A lone tryptophan stands out in the site considered here, a patch of strands and loops on an 8.9 kDa family protein from Rhipicephalus ticks. The binder is an antibody Fv. None of these designs has been made or assayed, so all structures and outcomes are computed predictions.

Target: MTKFRTYLVVLITATLFLAELSWQATPYKKGKCYFKGKFYEPGEKIYTKPCSIWSCIKTSSTHSYVFGKTCPLPAIRPGCKLSPTKEGIFPKCCPDILCP

Starting design: VH: EVQLVESGGGLVQPGRSLRLSCTTSGFTFSDAFISWFRQAPGKGLEWVGFITNGDNDNTAEYAAFVKGRFTISRDDSRSIAYLQMTSLKPEDTAVYYCSRVELEYFLHLYWGQGTLVTVSS VL: DILMTQTPLSLSVTPGQPASISCKSSQSLLLGLGRNALYWYLQKPGQSPQLLIYEASNRVSGVPERFSGSGSGTDFTLKIRRVEAEDVGVYYCMQQLFFPFTFGQGTKVEIK

Backbone model:
Amino acid sequence: MTKFRTYLVVLITATLFLAELSWQATPYKKGKCYFKGKFYEPGEKIYTKPCSIWSCIKTSSTHSYVFGKTCPLPAIRPGCKLSPTKEGIFPKCCPDILCP
Amino acid sequence: EVQLVESGGGLVQPGRSLRLSCTTSGFTFSDAFISWFRQAPGKGLEWVGFITNGDNDNTAEYAAFVKGRFTISRDDSRSIAYLQMTSLKPEDTAVYYCSRVELEYFLHLYWGQGTLVTVSS
Amino acid sequence: DILMTQTPLSLSVTPGQPASISCKSSQSLLLGLGRNALYWYLQKPGQSPQLLIYEASNRVSGVPERFSGSGSGTDFTLKIRRVEAEDVGVYYCMQQLFFPFTFGQGTKVEIK
Repeated sequence: MTKFRTYLVVLITATLFLAELSWQATPYKKGKCYFKGKFYEPGEKIYTKPCSIWSCIKTSSTHSYVFGKTCPLPAIRPGCKLSPTKEGIFPKCCPDILCP
Repeated sequence: EVQLVESGGGLVQPGRSLRLSCTTSGFTFSDAFISWFRQAPGKGLEWVGFITNGDNDNTAEYAAFVKGRFTISRDDSRSIAYLQMTSLKPEDTAVYYCSRVELEYFLHLYWGQGTLVTVSS
Repeated sequence: DILMTQTPLSLSVTPGQPASISCKSSQSLLLGLGRNALYWYLQKPGQSPQLLIYEASNRVSGVPERFSGSGSGTDFTLKIRRVEAEDVGVYYCMQQLFFPFTFGQGTKVEIK
């Protein structure tokens, strides 16, 4: 009786320990993107600072990936500079090129 | 086995158009994303763009230098991806590669041999 | 566009000696959770590029163990523990987090 209860307890604790090890794995939901602590559906757009947009793209039935875009940074001719980030979301928030 | 073969390269005058084909076999083409890359003679690699699949409405993304001149498309019934290039410039002279995106980690594992496009008068 | 800067641009190595290539990005490549959207390619003379390392540190199946990748955020390194003749070619780092995807300038590795 005591040996059987001990064996059962060891089995249960080993199972719980293995579950804790897999719990430390990367957060995952089938076919969704994980981005900054949250899951997103394919096709969702995510706006972040500074002035960036992120897209969740479905790559298979089980996986999706997030890709970002930031403001274009064209070659700035001498005498020009970039404005600060503007109000709004991407792309309205992208800096202007300020030339004399 | 996974195969990609680029074709349609050649000598073309500036301002003209050219369509490259990426003929594929050995995988479910309709599920795949296809990227195009290029490499000017003696220069580094450059990403041209990619096309998604039907689950993503066959949308495409392009590098900035494309500026609306190139269009990536696909024919799932024939397992072929295309790169339609218009308003070609001497700077577009390069070997063009297509590559299949592996789905689990978004990897460019499989590449074609490349096809040379020369834009010169 | 995310600028990828490789150093050195050329490397001449005695066979059996180590080689190390640096890659720096203009923005963080963290996907989150310790993953980085940084990739290493080798282009051998006359060949198409081949992927060696994905997500900064994972070897593609079939890539020899002498290749290793490390780094996080903006600073990444590819190491070849003992260079062999077949390792000659141009090595590129690439980022795959931001559109457009961008490569470093390349590092040409030669045997001296």

Numbering runs sequentially along each chain. Binder residues are marked VH or VL, while unmarked residues, such as that tryptophan, W54, are the target's. Each variant is built on and compared with the incumbent, the best design so far.

## Variant 1

VL F101, in CDR-L3, rests against F67. Would VL F101Y be a step backward for this binder?

Yes, predicted binding worsens sharply. The tyrosine still meets F67, but VL F99 loses contact with I57. The added hydroxyl may fit poorly in this nonpolar cluster.

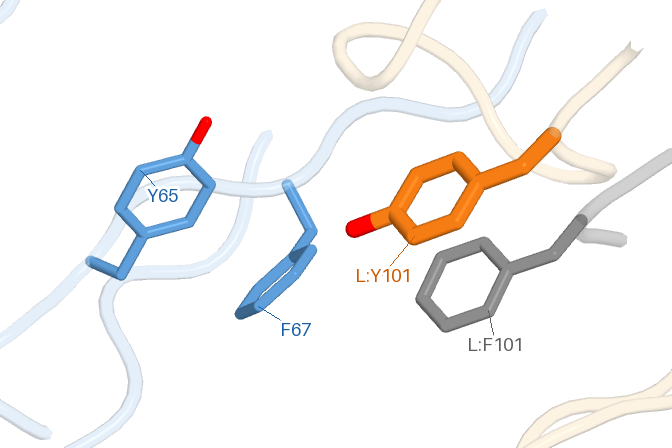
VL F101Y beside Y65 and F67, with the old side chain gray, the new one orange and target residues blue. In every panel, a dashed line is a polar contact in that particular model; the text follows the consensus of the predictions, so the two can differ.

## Variant 2

VH D31 grazes T59, VL L97 lies against W54 and shares a backbone hydrogen bond with G68, and VL F101 meets F67. Does VH D31N + VL L97D + VL F101W leave binding unchanged?

No, modelled binding goes far down, and no reliable pose emerges. A charge beside W54 or a larger ring beside F67 could be responsible, but the effects cannot be separated.

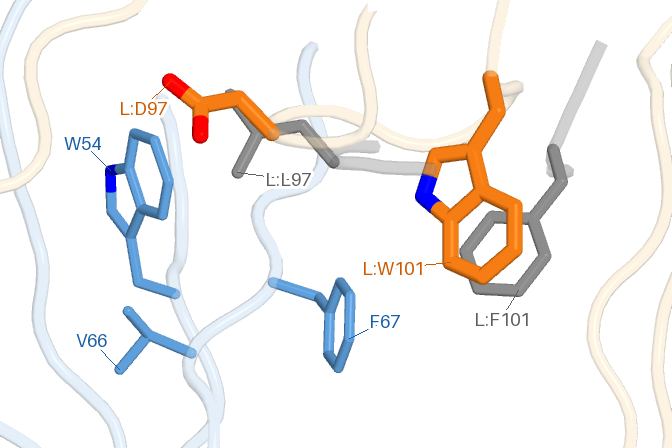
VL L97D and VL F101W near W54, V66 and F67.

## Variant 3

VH Y105, in CDR-H3, hydrogen-bonds to Y65 through its backbone. What does VH Y105F do to affinity?

It leaves predicted affinity about the same, and the starting design stays. The phenylalanine only brushes Y65, and the hydroxyl seems to matter little.

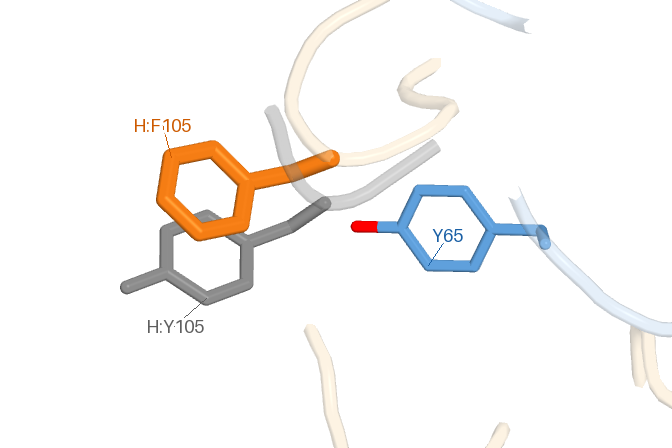
VH Y105F next to Y65.

## Variant 4

VH F50, in CDR-H2, just reaches I57. In which direction does VH F50Y push binding?

Downward, in the prediction. Tyrosine touches I57 just as lightly, so the contacts do not explain the loss.

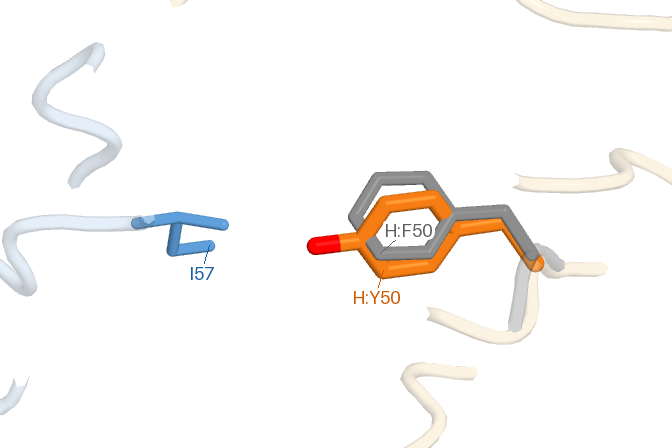
VH F50Y next to I57.

## Variant 5

VH D31 and VH F50 skim T59 and I57 respectively, while the VH Y105 backbone bonds to Y65. Does VH D31Y + VH F50T + VH Y105M make a weaker binder?

Yes, it is predicted to be weaker. VH Y31 and VH T50 find no lasting contact, and VH M105 merely grazes Y65. Packing is also lost between VH N56 and K58 and between VH F106 and Y65, suggesting a general loosening that no single mutation can be blamed for.

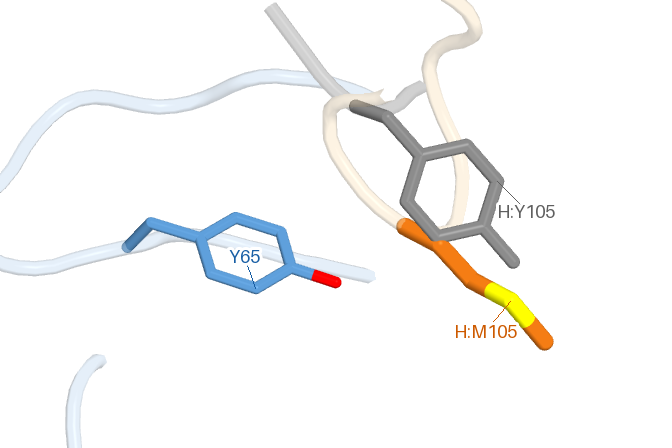
VH Y105M beside Y65.

## Variant 6

VH D31 grazes T59, VH N56 in CDR-H2 lies against K58 and hydrogen-bonds to its backbone, and VL F98 in CDR-L3 covers W54, G68 and T70. Is VH D31T + VH N56L + VL F98L predicted to bind more strongly?

No, it is expected to bind more weakly, in a shifted pose. VL L98 keeps the old contacts and adds K69, but VH T31 has no stable partner and VH L56 only brushes I57. VH F33 leaves T59, VL F99 leaves I57, and VH E104 loses its backbone bond to Y65. Leucine cannot replace asparagine's side-chain hydrogen bond, which may contribute.

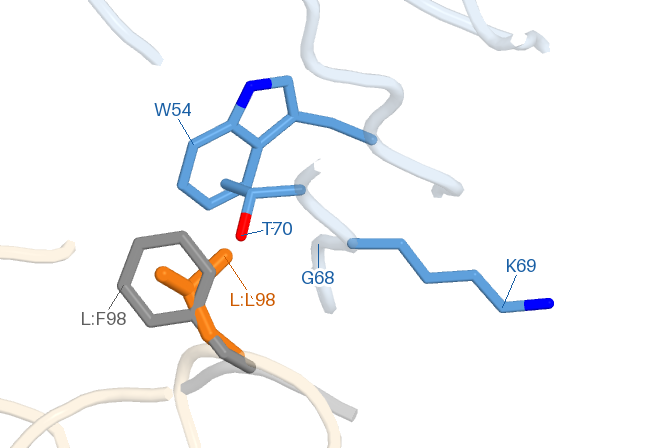
VL F98L among W54, G68, K69 and T70.

## Variant 7

VH F106, in CDR-H3, nestles against T59, Y65 and F67. Would VH F106Y be a step backward?

Yes, computed binding worsens. Tyrosine keeps T59 and F67 but loses Y65, and the backbone bond from VH Y105 to Y65 goes too. Accommodating the hydroxyl probably nudges the loop.

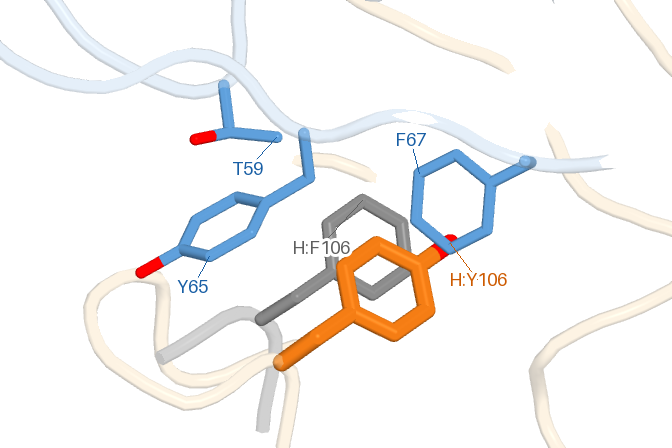
VH F106Y with T59, Y65 and F67.

## Variant 8

In CDR-L1, VL L33 contacts T26, P27 and Y34, and VL R35 skims Y65. VL F98 covers W54, G68 and T70. Does VL L33G + VL R35L + VL F98Q leave binding unchanged?

No, predicted binding falls steeply. VL G33 only grazes A25, P27 and Y34, VL L35 settles on T26, and VL Q98 keeps W54 and G68 but loses T70. Polar glutamine may be a poor partner for the tryptophan ring, though its effect is not isolated.

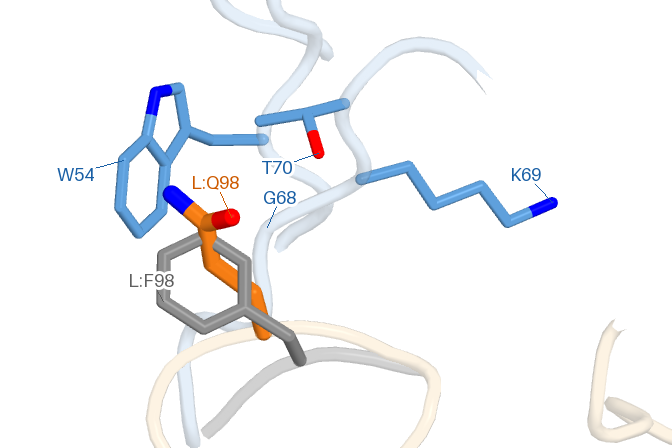
VL F98Q near W54, G68, K69 and T70.

## Variant 9

VH N56 sits against K58 and bonds to its backbone. What does VH N56Y do to affinity?

It lowers predicted affinity greatly, leaving no dependable pose. A rigid, bulky ring presumably cannot stand in for the small amide beside this strand.

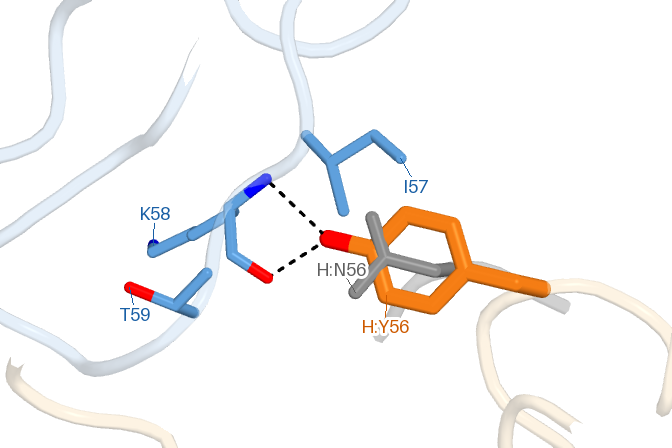
VH N56Y beside I57, K58 and T59.

## Variant 10

VL L97, in CDR-L3, leans on W54 while its backbone pairs with that of G68. In which direction does VL L97Y push binding?

Far downward, as modelled. Tyrosine still meets W54, but the G68 bond disappears and VL F99 leaves I57. New contacts, from VH N56 to I57 and from VL F98 to S52 and K69, do not compensate. The larger side chain may pry the paired backbones apart.

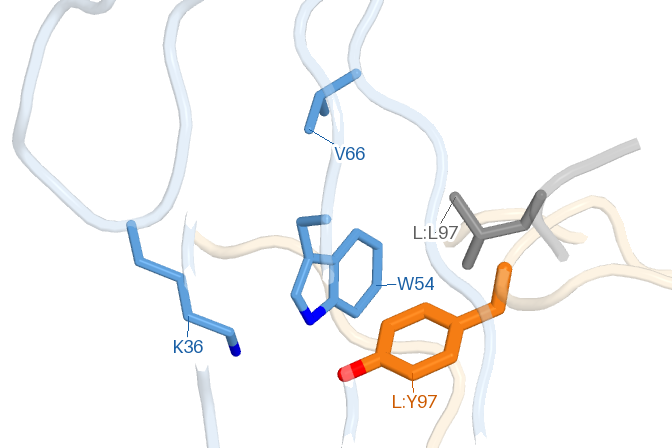
VL L97Y near K36, W54 and V66.

## Variant 11

VH F50 makes only glancing contact with I57. Might VH F50R make this a weaker binder?

Yes, a far weaker one by prediction, with no trustworthy pose. Since tyrosine also loses here, the position may need to stay nonpolar, perhaps to support the surrounding loops.

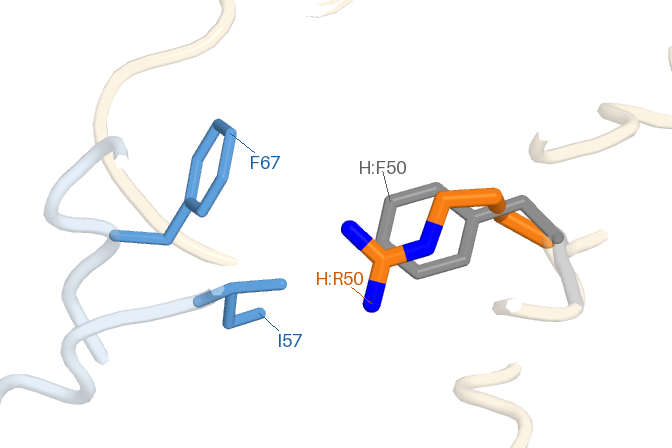
VH F50R laid onto the earlier design's pose, near I57 and F67.

## Variant 12

VH D31 skims T59, VH N56 holds K58, and VH F106 contacts T59, Y65 and F67. Is VH D31Q + VH N56R + VH F106P predicted to bind more strongly?

No, its computed binding is much weaker. VH Q31 makes no lasting contact, while VH R56 keeps the K58 backbone bond and lies along K58 and T59. VH P106 retains only Y65. Proline's short reach and constrained backbone are plausible causes, though unproven in this combination.

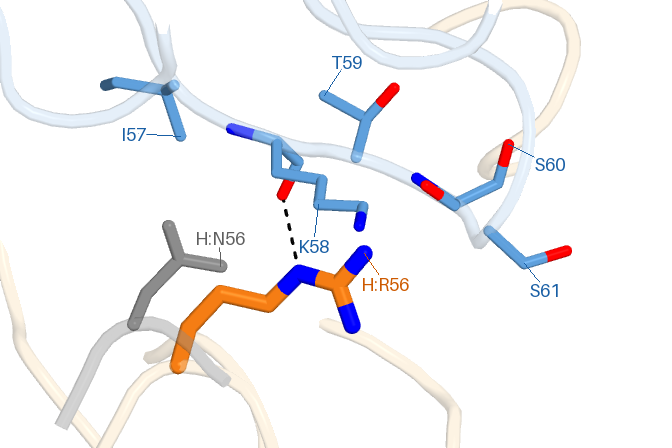
VH N56R alongside I57, K58, T59, S60 and S61.

## Variant 13

VH L103, in CDR-H3, touches T59 and S60 and bonds to T59 through its backbone. Would VH L103S be a step backward?

No, it is a predicted step forward and becomes the incumbent. Serine keeps both T59 interactions and gives up S60. Packing of VH N56 on K58 and of VL F99 on I57 also lapses, so the contacts do not explain the gain. A small side chain may simply fit more easily.

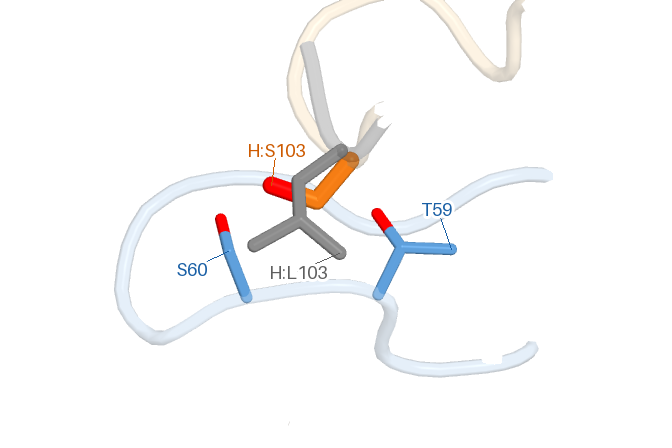
VH L103S beside T59 and S60.

## Variant 14

With VH L103S in place, VH F106 still meets T59, Y65 and F67. Does VH F106M leave binding unchanged?

Yes, predicted binding is essentially unchanged, so phenylalanine stays. Methionine reaches the same residues, and VL F99 regains I57 while VH S103 stops packing against T59. A sizeable nonpolar side chain apparently suffices, aromatic or not.

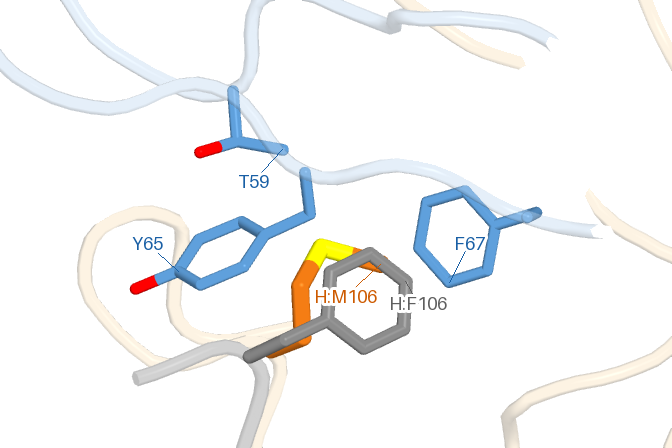
VH F106M among T59, Y65 and F67.

## Variant 15

VH Y105 bonds to Y65 through its backbone. What does VH Y105G do to affinity?

It raises predicted affinity, and the mutation joins the incumbent. Glycine keeps the Y65 bond, and VL F99 recovers I57. The backbone seems to be what counts here, and removing the ring may let the loop settle.

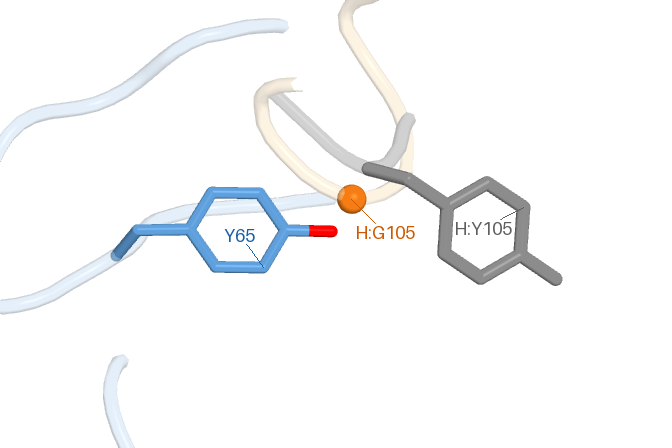
VH Y105G next to Y65.

## Variant 16

VH S103 rests on T59 and makes a backbone bond to it. In which direction does VH S103A push binding?

Nowhere much; modelled binding stays put, and serine is kept. Alanine preserves both interactions, suggesting that serine's advantage over leucine comes from its size more than its hydroxyl.

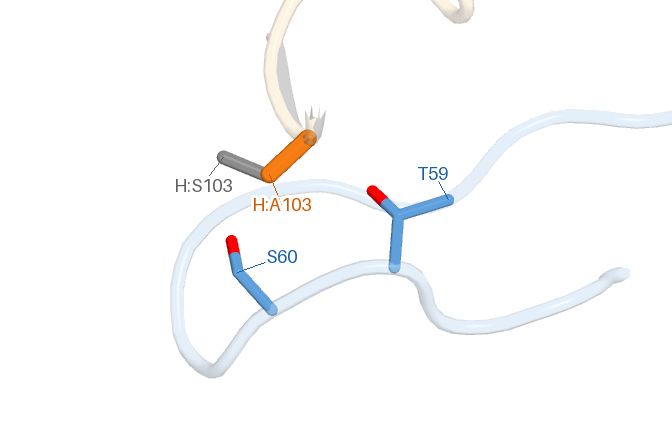
VH S103A beside T59 and S60.

## Variant 17

VL L31, in CDR-L1, has no stable target contact, VL L33 now touches P27 and Y34, and VL F98 covers W54, G68 and T70. Is VL L31I + VL L33G + VL F98I predicted to bind more strongly?

Yes, it is expected to bind more strongly and becomes the incumbent. VL I31 gains a backbone-to-backbone hydrogen bond with K36, VL G33 brushes A25, P27 and Y34, and VL I98 keeps the phenylalanine's partners, while VL F99 loses I57. Glycine may free CDR-L1 to reach K36, but VL L33G also appears in the much poorer variant 8, so the credit belongs to the combination.

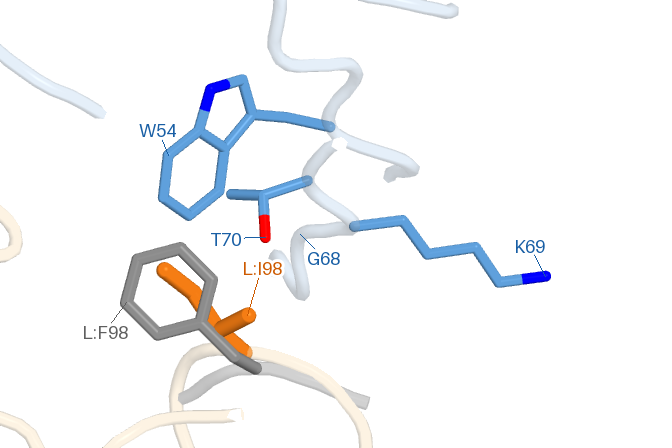
VL F98I among W54, G68, K69 and T70.

## The resulting design

The best design carries VH L103S + VH Y105G + VL L31I + VL L33G + VL F98I. It is predicted to bind far better than the start, with a confidently modelled interface.

Final design: VH: EVQLVESGGGLVQPGRSLRLSCTTSGFTFSDAFISWFRQAPGKGLEWVGFITNGDNDNTAEYAAFVKGRFTISRDDSRSIAYLQMTSLKPEDTAVYYCSRVESEGFLHLYWGQGTLVTVSS VL: DILMTQTPLSLSVTPGQPASISCKSSQSLLIGGGRNALYWYLQKPGQSPQLLIYEASNRVSGVPERFSGSGSGTDFTLKIRRVEAEDVGVYYCMQQLIFPFTFGQGTKVEIK

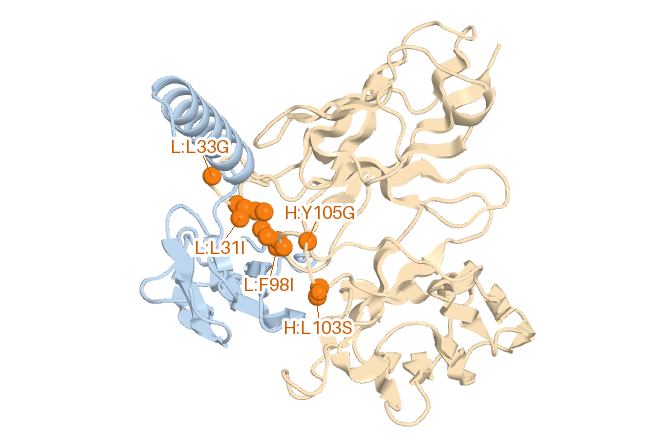
The whole final complex, with the target pale blue, the binder pale orange and side chains that differ from the start as orange spheres.

## What this target wants

The predictions favor a binder that lays its loop backbones against the target: VH S103 bonds to T59, VH G105 to Y65, VL L97 and VL F99 to G68, and VL I31 to K36. Small residues suit the two CDR-H3 positions, with serine or alanine at VH 103 and glycine at VH 105.

Around those bonds, they favor nonpolar packing: leucine at VL 97 and a hydrophobic residue such as isoleucine at VL 98 against W54, with phenylalanine at VL 101 and phenylalanine or methionine at VH 106 against F67. Asparagine at VH 56 supplies a hydrogen bond to the K58 backbone. VH F33 on I57 and T59, VH E104 on H63, VL F99 on F67 and K69, and the salt bridge from framework residue VH E61 to K69 also carry the interface, though no variant replaces them.

The predictions argue against tyrosine at VH 50, VH 106 or VL 101, arginine at VH 50, and a bulky ring at VH 56 or VL 97. Even a single added hydroxyl can be costly at the nonpolar positions around I57 and F67.